# Designing a minibinder for a bacterial response regulator

Our target is a bacterial response regulator, or possibly one domain of it: MKTSLRALLVEDSEDDAMLVVRQLRDSGYTVTWERVETAGTMRAALDRRTWDIVICDYQLPSFDGLAALRLLHEAGLDLPVIIVSGTIGEDIAVGAMKAGAHDYLMKGQLARLAPAVERELREAASRRERRLVG

We start from this minibinder: MDEELEELIEELEELIEELPEEKRQYESLQHMYRYFRRQYRRGGRGMRRIRRIFRDFLEWARRKFRRYLRRFRQ

In silico complex, binder last:
Amino acid sequence: MKTSLRALLVEDSEDDAMLVVRQLRDSGYTVTWERVETAGTMRAALDRRTWDIVICDYQLPSFDGLAALRLLHEAGLDLPVIIVSGTIGEDIAVGAMKAGAHDYLMKGQLARLAPAVERELREAASRRERRLVG
Amino acid sequence: MDEELEELIEELEELIEELPEEKRQYESLQHMYRYFRRQYRRGGRGMRRIRRIFRDFLEWARRKFRRYLRRFRQ
């Protein structure tokens, strides 16, 4: 039996999004996914259904990862966010993490994506449990 | 050698030691630890920038792993 995963991909490259999806599928997830690259389409996707995780390319031409993080905060959503980037430097990566991202990976390290996703899903479940108990 | 950067590295090492083994494997922790140690060994220009990045990273790491750290457990 495969684990179900609903992944919102903030990414302007269909090819890069498919690499992420393929990596997750190869690791044993049944992936339901949608790719968005603007604030409007991200907002619509968040309204349309619930998601387990956001995987975000931090530097997009018209809608960067910082804007995506702010949108999640404004929506009151406590979704795990992993930044996946091929080109950002360490200072930008740390800035994204301070803004609310839960982890980051380089696109050359996608083999590490599934373990990172698993860790963040456990952390999110733990946060939900703590809120319910108290 | 940069004394503040050395102290920051020690602080990150202490944080990592307090984590459960599974949390020590986070790619961001391992990547940034190696990055900052490289910058410390290399030295030279840009140390003010490197120290700023490191302080920001430590702040994030302390928040992310707060419930495992003795200083912040309530």
């Amino acid at each position: 039996m495969k684990t179900s995963l609903r992944a919102l991909l903030v990414e302007d490259s269909e090819d890069d999004a498919m690499l992420v999806v393929r990596q997750l599928r190869d690791s044993g997830y049944t992936v339901t996914w949608e790719r968005v690259e603007t604030a409007g389409t991200m907002r619509a996707a968040l309204d349309r259904r619930t998601w387990d995780i956001v995987i975000c390319d931090y530097q997009l031409p018209s809608f960067d990862g910082l804007a995506a993080l702010r949108l999640l905060h404004e929506a009151g959503l406590d979704l795990p966010v992993i930044i996946v980037s091929g080109t950002i430097g360490e200072d930008i990566a740390v800035g994204a993490m301070k803004a609310g991202a839960h982890d980051y990976l380089m696109k050359g390290q996608l083999a590490r994506l599934a373990p990172a996703v698993e860790r963040e899903l456990r952390e999110a479940a733990s946060r939900r449990e703590r809120r319910l108990v108290g | 050698m940069d004394e503040e950067l050395e102290e920051l590295i020690e602080e990150l090492e202490e944080l990592i030691e307090e984590l459960p083994e599974e949390k020590r494997q986070y790619e961001s922790l391992q990547h940034m630890y190696r990055y900052f140690r490289r910058q410390y060994r290399r030295g030279g220009r840009g140390m003010r920038r490197i120290r700023r990045i490191f302080r920001d990273f430590l702040e994030w790491a302390r928040r992310k792993f707060r419930r495992y750290l003795r200083r912040f457990r309530q």

Every structure and every effect on binding here is a computer model's prediction, not a measurement.

## The target's strand and the helices around it

We begin with E27->P, at the start of the binder's third helix, a mutation that is expected to weaken binding. The glutamate rests against the target's L105 and R112 and forms a salt bridge with that arginine. Proline has no charge to offer, and the model cannot place this variant on the target with confidence. Losing the salt bridge may be costly in this setting, so the starting sequence remains our working design.

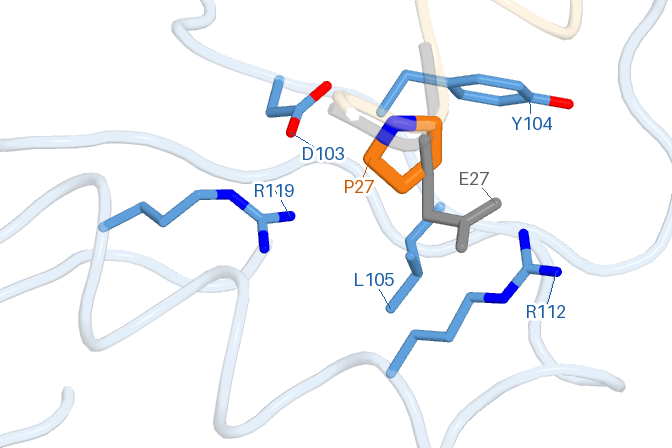
The binder's E27->P near target D103, Y104, L105, R112 and R119, with the old side chain in gray, the new one in orange and target residues in blue. These views use one predicted model apiece and draw its polar contacts as dashes; the text follows the consensus of the predictions, so the two can differ.

Next we combine H31->P in the third helix with F57->L and R67->Q in the fourth. From what the model says, the trio likely diminishes binding. In the working design, H31 hydrogen bonds to the target's E90 and Y104, and F57 lies against target V94 and M97. R67 pairs with target E123, though it also sits near the like charge of target R130. The variant has no reliable placement. A proline within a helix removes a backbone hydrogen bond, which makes it a suspect, but we cannot separate the three mutations, and we keep none.

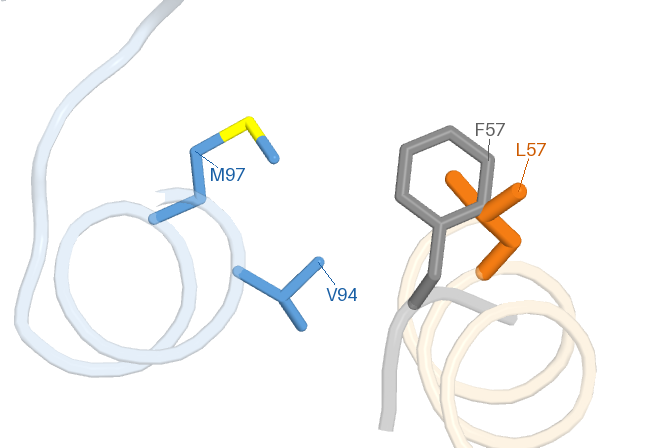
The binder's F57->L beside target V94 and M97, with the variant laid onto the earlier design's pose.

The M32->F variant, changed in the third helix, probably binds more strongly, according to the prediction. Methionine touches only the target's E90. Phenylalanine keeps that contact and also reaches target V94, M97 and Y104, while the binder's S28 gives up its packing against Y104. The broad, rigid ring plausibly covers a hydrophobic patch between the target's helix and strand, shielding it from water. We carry F32 forward.

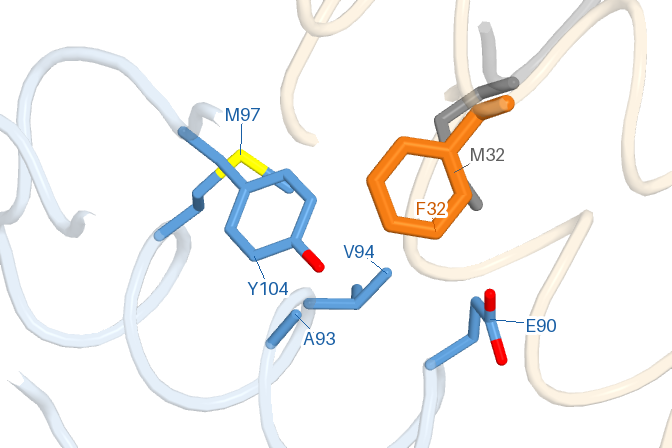
The binder's M32->F among target E90, A93, V94, M97 and Y104.

Now take F57->Y, E59->K and Y68->F, all in the fourth helix. Predicted binding after these mutations is reduced, tentatively. Beforehand, F57 sits on target V94 and M97, E59 forms a salt bridge with target K98, and Y68 just grazes target E123. Afterward there is no dependable complex to inspect. A hydroxyl on a greasy patch could hurt, as could one lysine facing another, but neither is tested alone. The working design stays as it is.

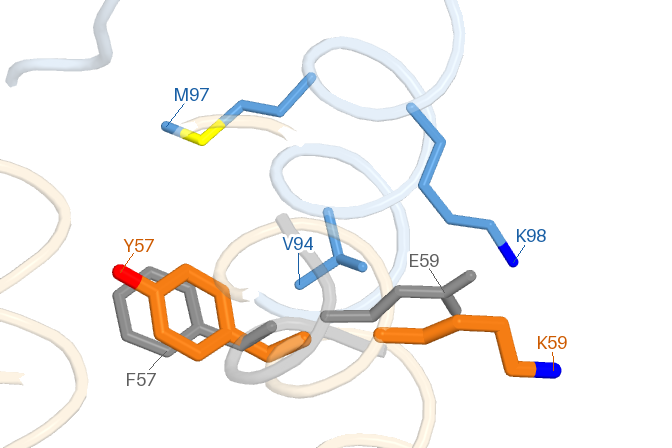
The binder's F57->Y and E59->K with target V94, M97 and K98.

Back near the start of the third helix, the computed affinity of the S28->R variant comes out behind that of the working design. Serine hydrogen bonds to D103 on the target's strand. You might think arginine would suit that acid, yet the model finds no convincing way to dock it. Perhaps the binder passes too close to the strand to fit so long a side chain. We leave this mutation out.

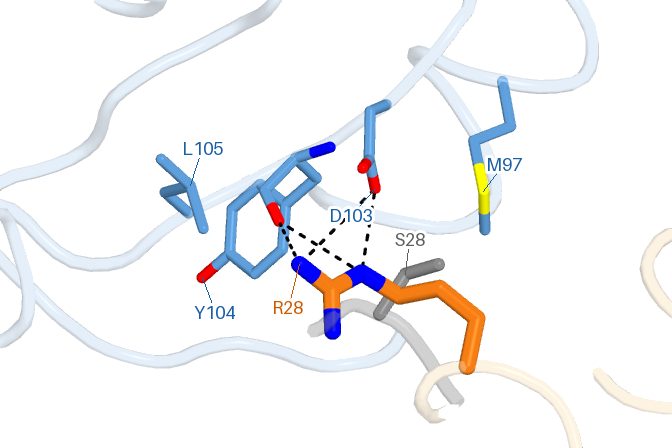
The binder's S28->R with target M97, D103, Y104 and L105.

## Around the target's E90 and D91

Further along the third helix, Y35->E is expected to weaken binding greatly. The tyrosine lies against the target's E90, and with glutamate in its place the binder has no well-defined position. We remove a broad packing surface and put a negative charge beside another, which together could explain so large a drop. Y35 stays.

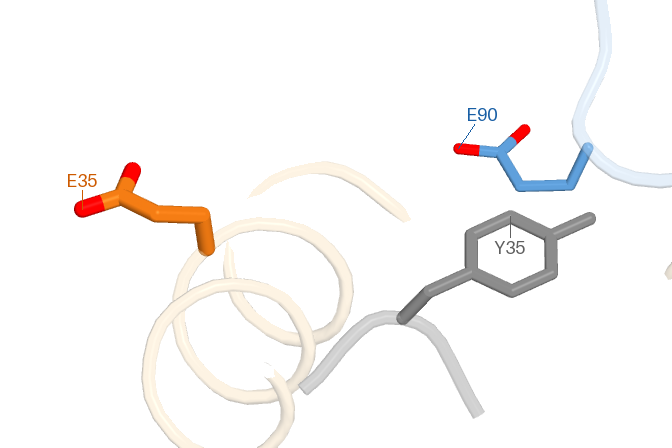
The binder's Y35->E beside target E90, with the variant laid onto the earlier design's pose.

Over in the fourth helix, the model says I53->T likely enhances binding. In the working design, isoleucine touches the target's D91, whereas threonine touches both D91 and V94. Threonine is branched like isoleucine but smaller and partly polar, which may suit a border between an acid and a hydrophobic residue. No new hydrogen bond appears, so that reading is only an inference. T53 joins the working design.

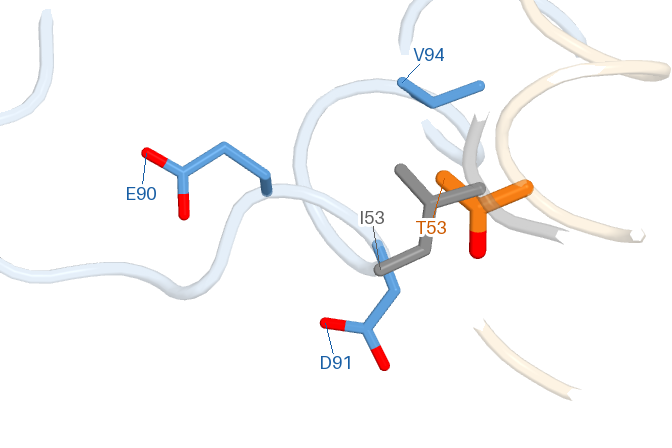
The binder's I53->T with target E90, D91 and V94.

## Along the target's strand, from D103 to M106

A variant combining E27->P, S28->A and Y40->H, all in the third helix, probably binds more strongly, as modelled. P27 loses the salt bridge but still leans on target L105 and R112. Where S28 hydrogen bonds to target D103, A28 uses its backbone to do so, and adds a backbone-to-backbone bond with target Y104. The binder's Q30 and the backbone of its Q25 also gain hydrogen bonds to target R112. Position 40 has no lasting target contact before or after.

Notice that this is the same proline that fares worse alone in the starting design. It now has two companion mutations, with F32 and T53 already in place, so its effect seems to depend on context. A closer backbone fit against the strand is a reasonable guess, but no single mutation can take the credit. We carry all three forward.

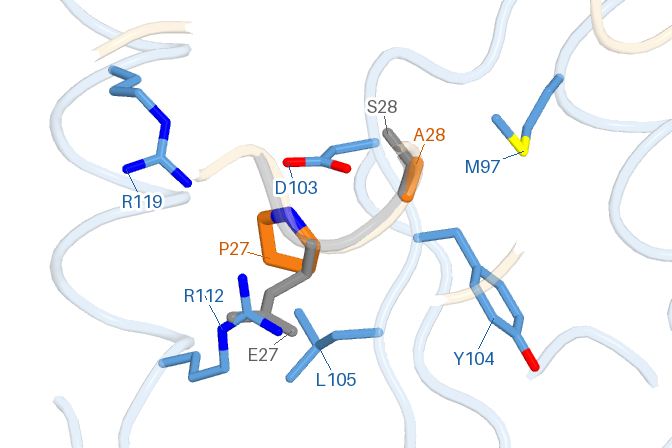
The binder's E27->P and S28->A with target M97, D103, Y104, L105, R112 and R119.

One helical turn along, predicted binding after H31->K is, tentatively, much reduced. Histidine hydrogen bonds to the target's E90 and nestles against target Y104 and M106. Lysine could in principle pair with that glutamate, but the model settles on no trustworthy arrangement. The site appears to favor a compact ring that can both pack and hydrogen bond, and a flexible positive chain seems a poor substitute. We keep H31.

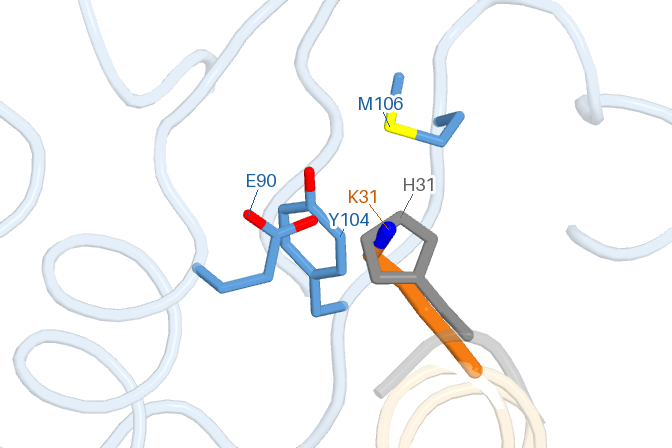
The binder's H31->K with target E90, Y104 and M106.

In the loop just before the third helix we try Y26->A, and its computed affinity comes out ahead of the working design's. Tyrosine presses on the target's D103 and R119, while alanine only brushes those two and target R112. The gains appear elsewhere: the binder's W60 meets target K98, its R67 meets target R130, and its Y68 hydrogen bonds to target E123. Trimming the loop may let the fourth helix settle more closely, so a residue that makes contacts can still be worth shrinking. We adopt A26.

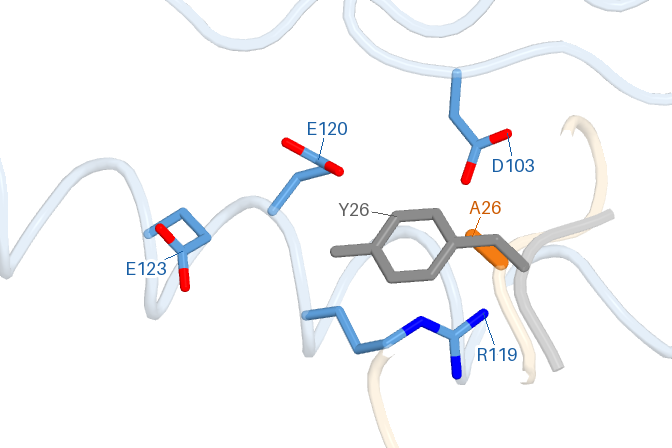
The binder's Y26->A with target D103, R119, E120 and E123.

## Along the target's helix, from E90 to K98

Returning to the third helix, F32->L is expected to weaken binding. Leucine holds on to the target's E90 and V94 but loses M97 and Y104. The binder's A28 picks up a contact with target Y104, apparently without making up the difference. Both leucine and methionine fall short of phenylalanine here, which suggests that a hydrophobic side chain must also span the patch. F32 remains.

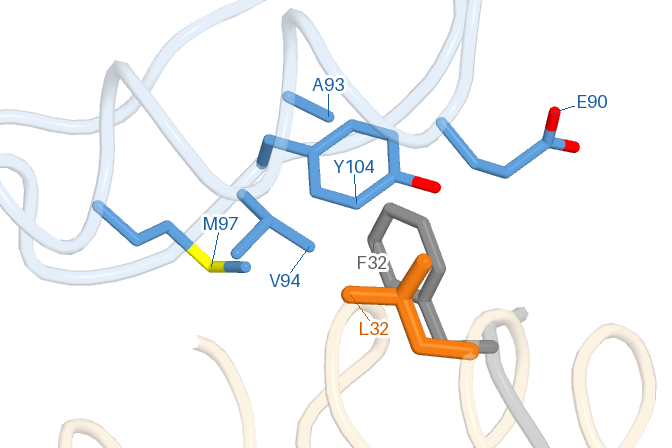
The binder's F32->L among target E90, A93, V94, M97 and Y104.

From what the model says, Y35->S, a turn further on, likely diminishes binding. Serine trades the ring's packing against target E90 for a hydrogen bond, and the binder's Q39 adds another to the same glutamate. Surface hydrogen bonds compete with water, so they may not repay the lost packing. That fits the glutamate result too: both replacements lose the ring, and the one that adds a like charge fares much worse. We retain the tyrosine.

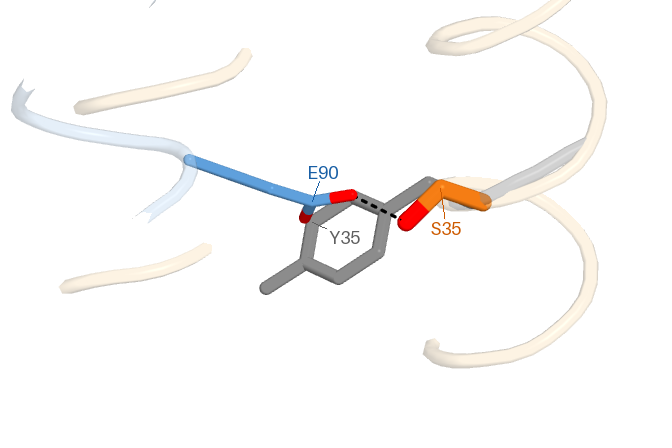
The binder's Y35->S beside target E90.

The D56->G variant, in the fourth helix, is predicted to bind about as strongly as the working design. Aspartate lies against the target's K98 and forms a salt bridge with it. Glycine hardly reaches target V94 or K98, and the binder's R67 also loses its packing on target R130. These losses do not explain the even result, although the binder's E59 may be partner enough for that lysine. With nothing gained, we keep D56.

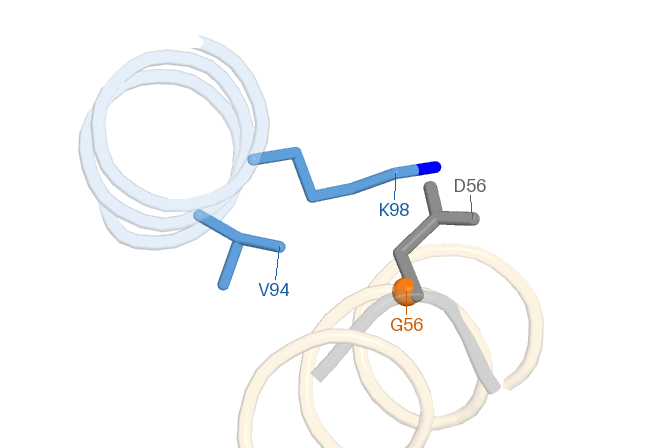
The binder's D56->G with target V94 and K98.

## The periphery and the target's R112

Still in the fourth helix, modelled binding after R62->Y is unchanged, tentatively. Neither arginine nor tyrosine makes a consistent contact with the target, which probably explains why so different a side chain matters so little. The working design keeps R62.

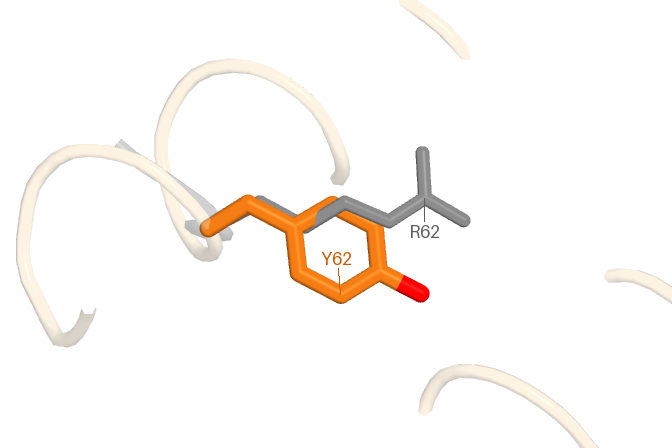
The binder's R62->Y, with no target residue close enough to be drawn.

At the start of the third helix, the predicted affinity of the P27->R variant comes out far behind the working design's. By now the proline is tucked against the target's D103, L105, R112 and A116, and with arginine the model loses any clear placement. A long, positive side chain could crowd this site and repel target R112. P27 stays.

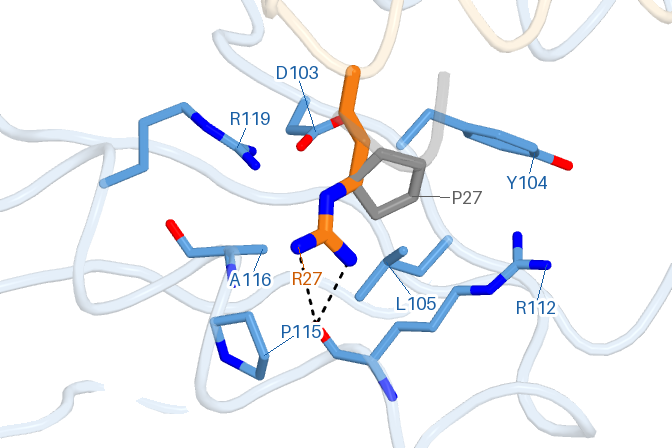
The binder's P27->R with target D103, Y104, L105, R112, P115, A116 and R119.

In the same helix, Q30->L is expected to leave binding about as it is. Glutamine touches the target's R112 and hydrogen bonds to it, while leucine only skims it. That bond seems to contribute little, perhaps because water can replace it. We keep Q30.

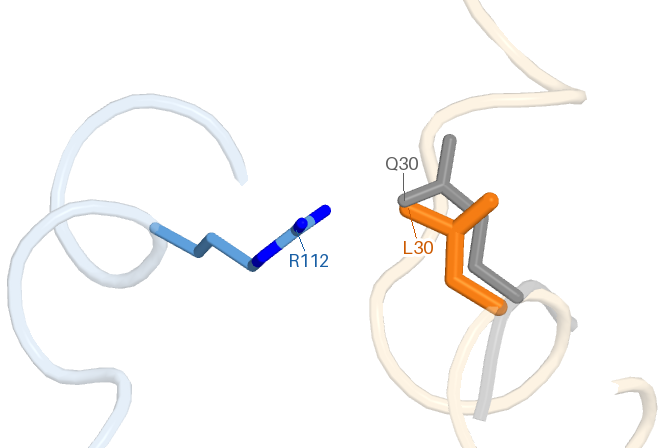
The binder's Q30->L beside target R112.

## The interface as a whole

The best design carries Y26->A, E27->P, S28->A, M32->F, Y40->H and I53->T. It is predicted to bind far better than the start, with a confidently modelled interface.

Here is its sequence: MDEELEELIEELEELIEELPEEKRQAPALQHFYRYFRRQHRRGGRGMRRIRRTFRDFLEWARRKFRRYLRRFRQ

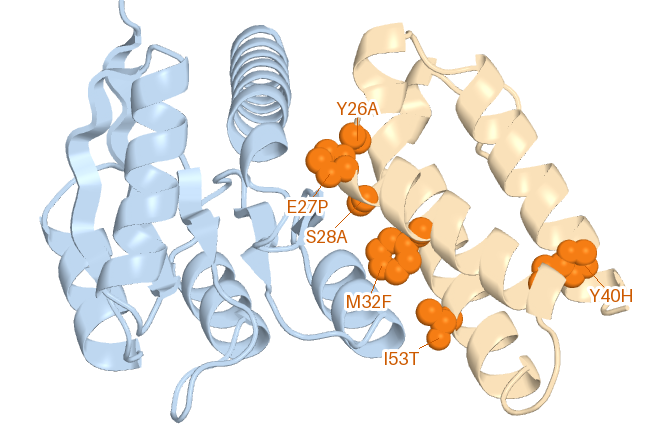
The whole final complex, with the target in pale blue, the binder in pale orange and side chains that differ from the start as orange spheres.

So what does this target want from a binder? The predictions favor rings on the binder's third helix. Phenylalanine at 32 spans target V94, M97 and Y104. Histidine at 31 bonds to target E90 while lying against the strand, and tyrosine at 35 covers the same glutamate. Where that helix begins, they favor compact residues: alanine at 26, and proline at 27 together with alanine at 28, whose backbone bonds to the target's strand.

On the fourth helix, they favor a small, partly polar threonine at 53. The binder's F57 and W60 cover the target's surface from V94 to K98. Around this core, salt bridges link binder D56 and E59 to target K98, binder K64 to target E120, binder E22 to target R122, and binder K23 and R67 to target E123. Of these packing and charged residues, only D56 is tested alone, and it appears replaceable, as do the binder's Q30 and R62.

The predictions argue against long, positive side chains at binder positions 27, 28 and 31, even with target acids nearby. They also argue against giving up the ring at 32 or 35, especially for an acid facing the target's E90.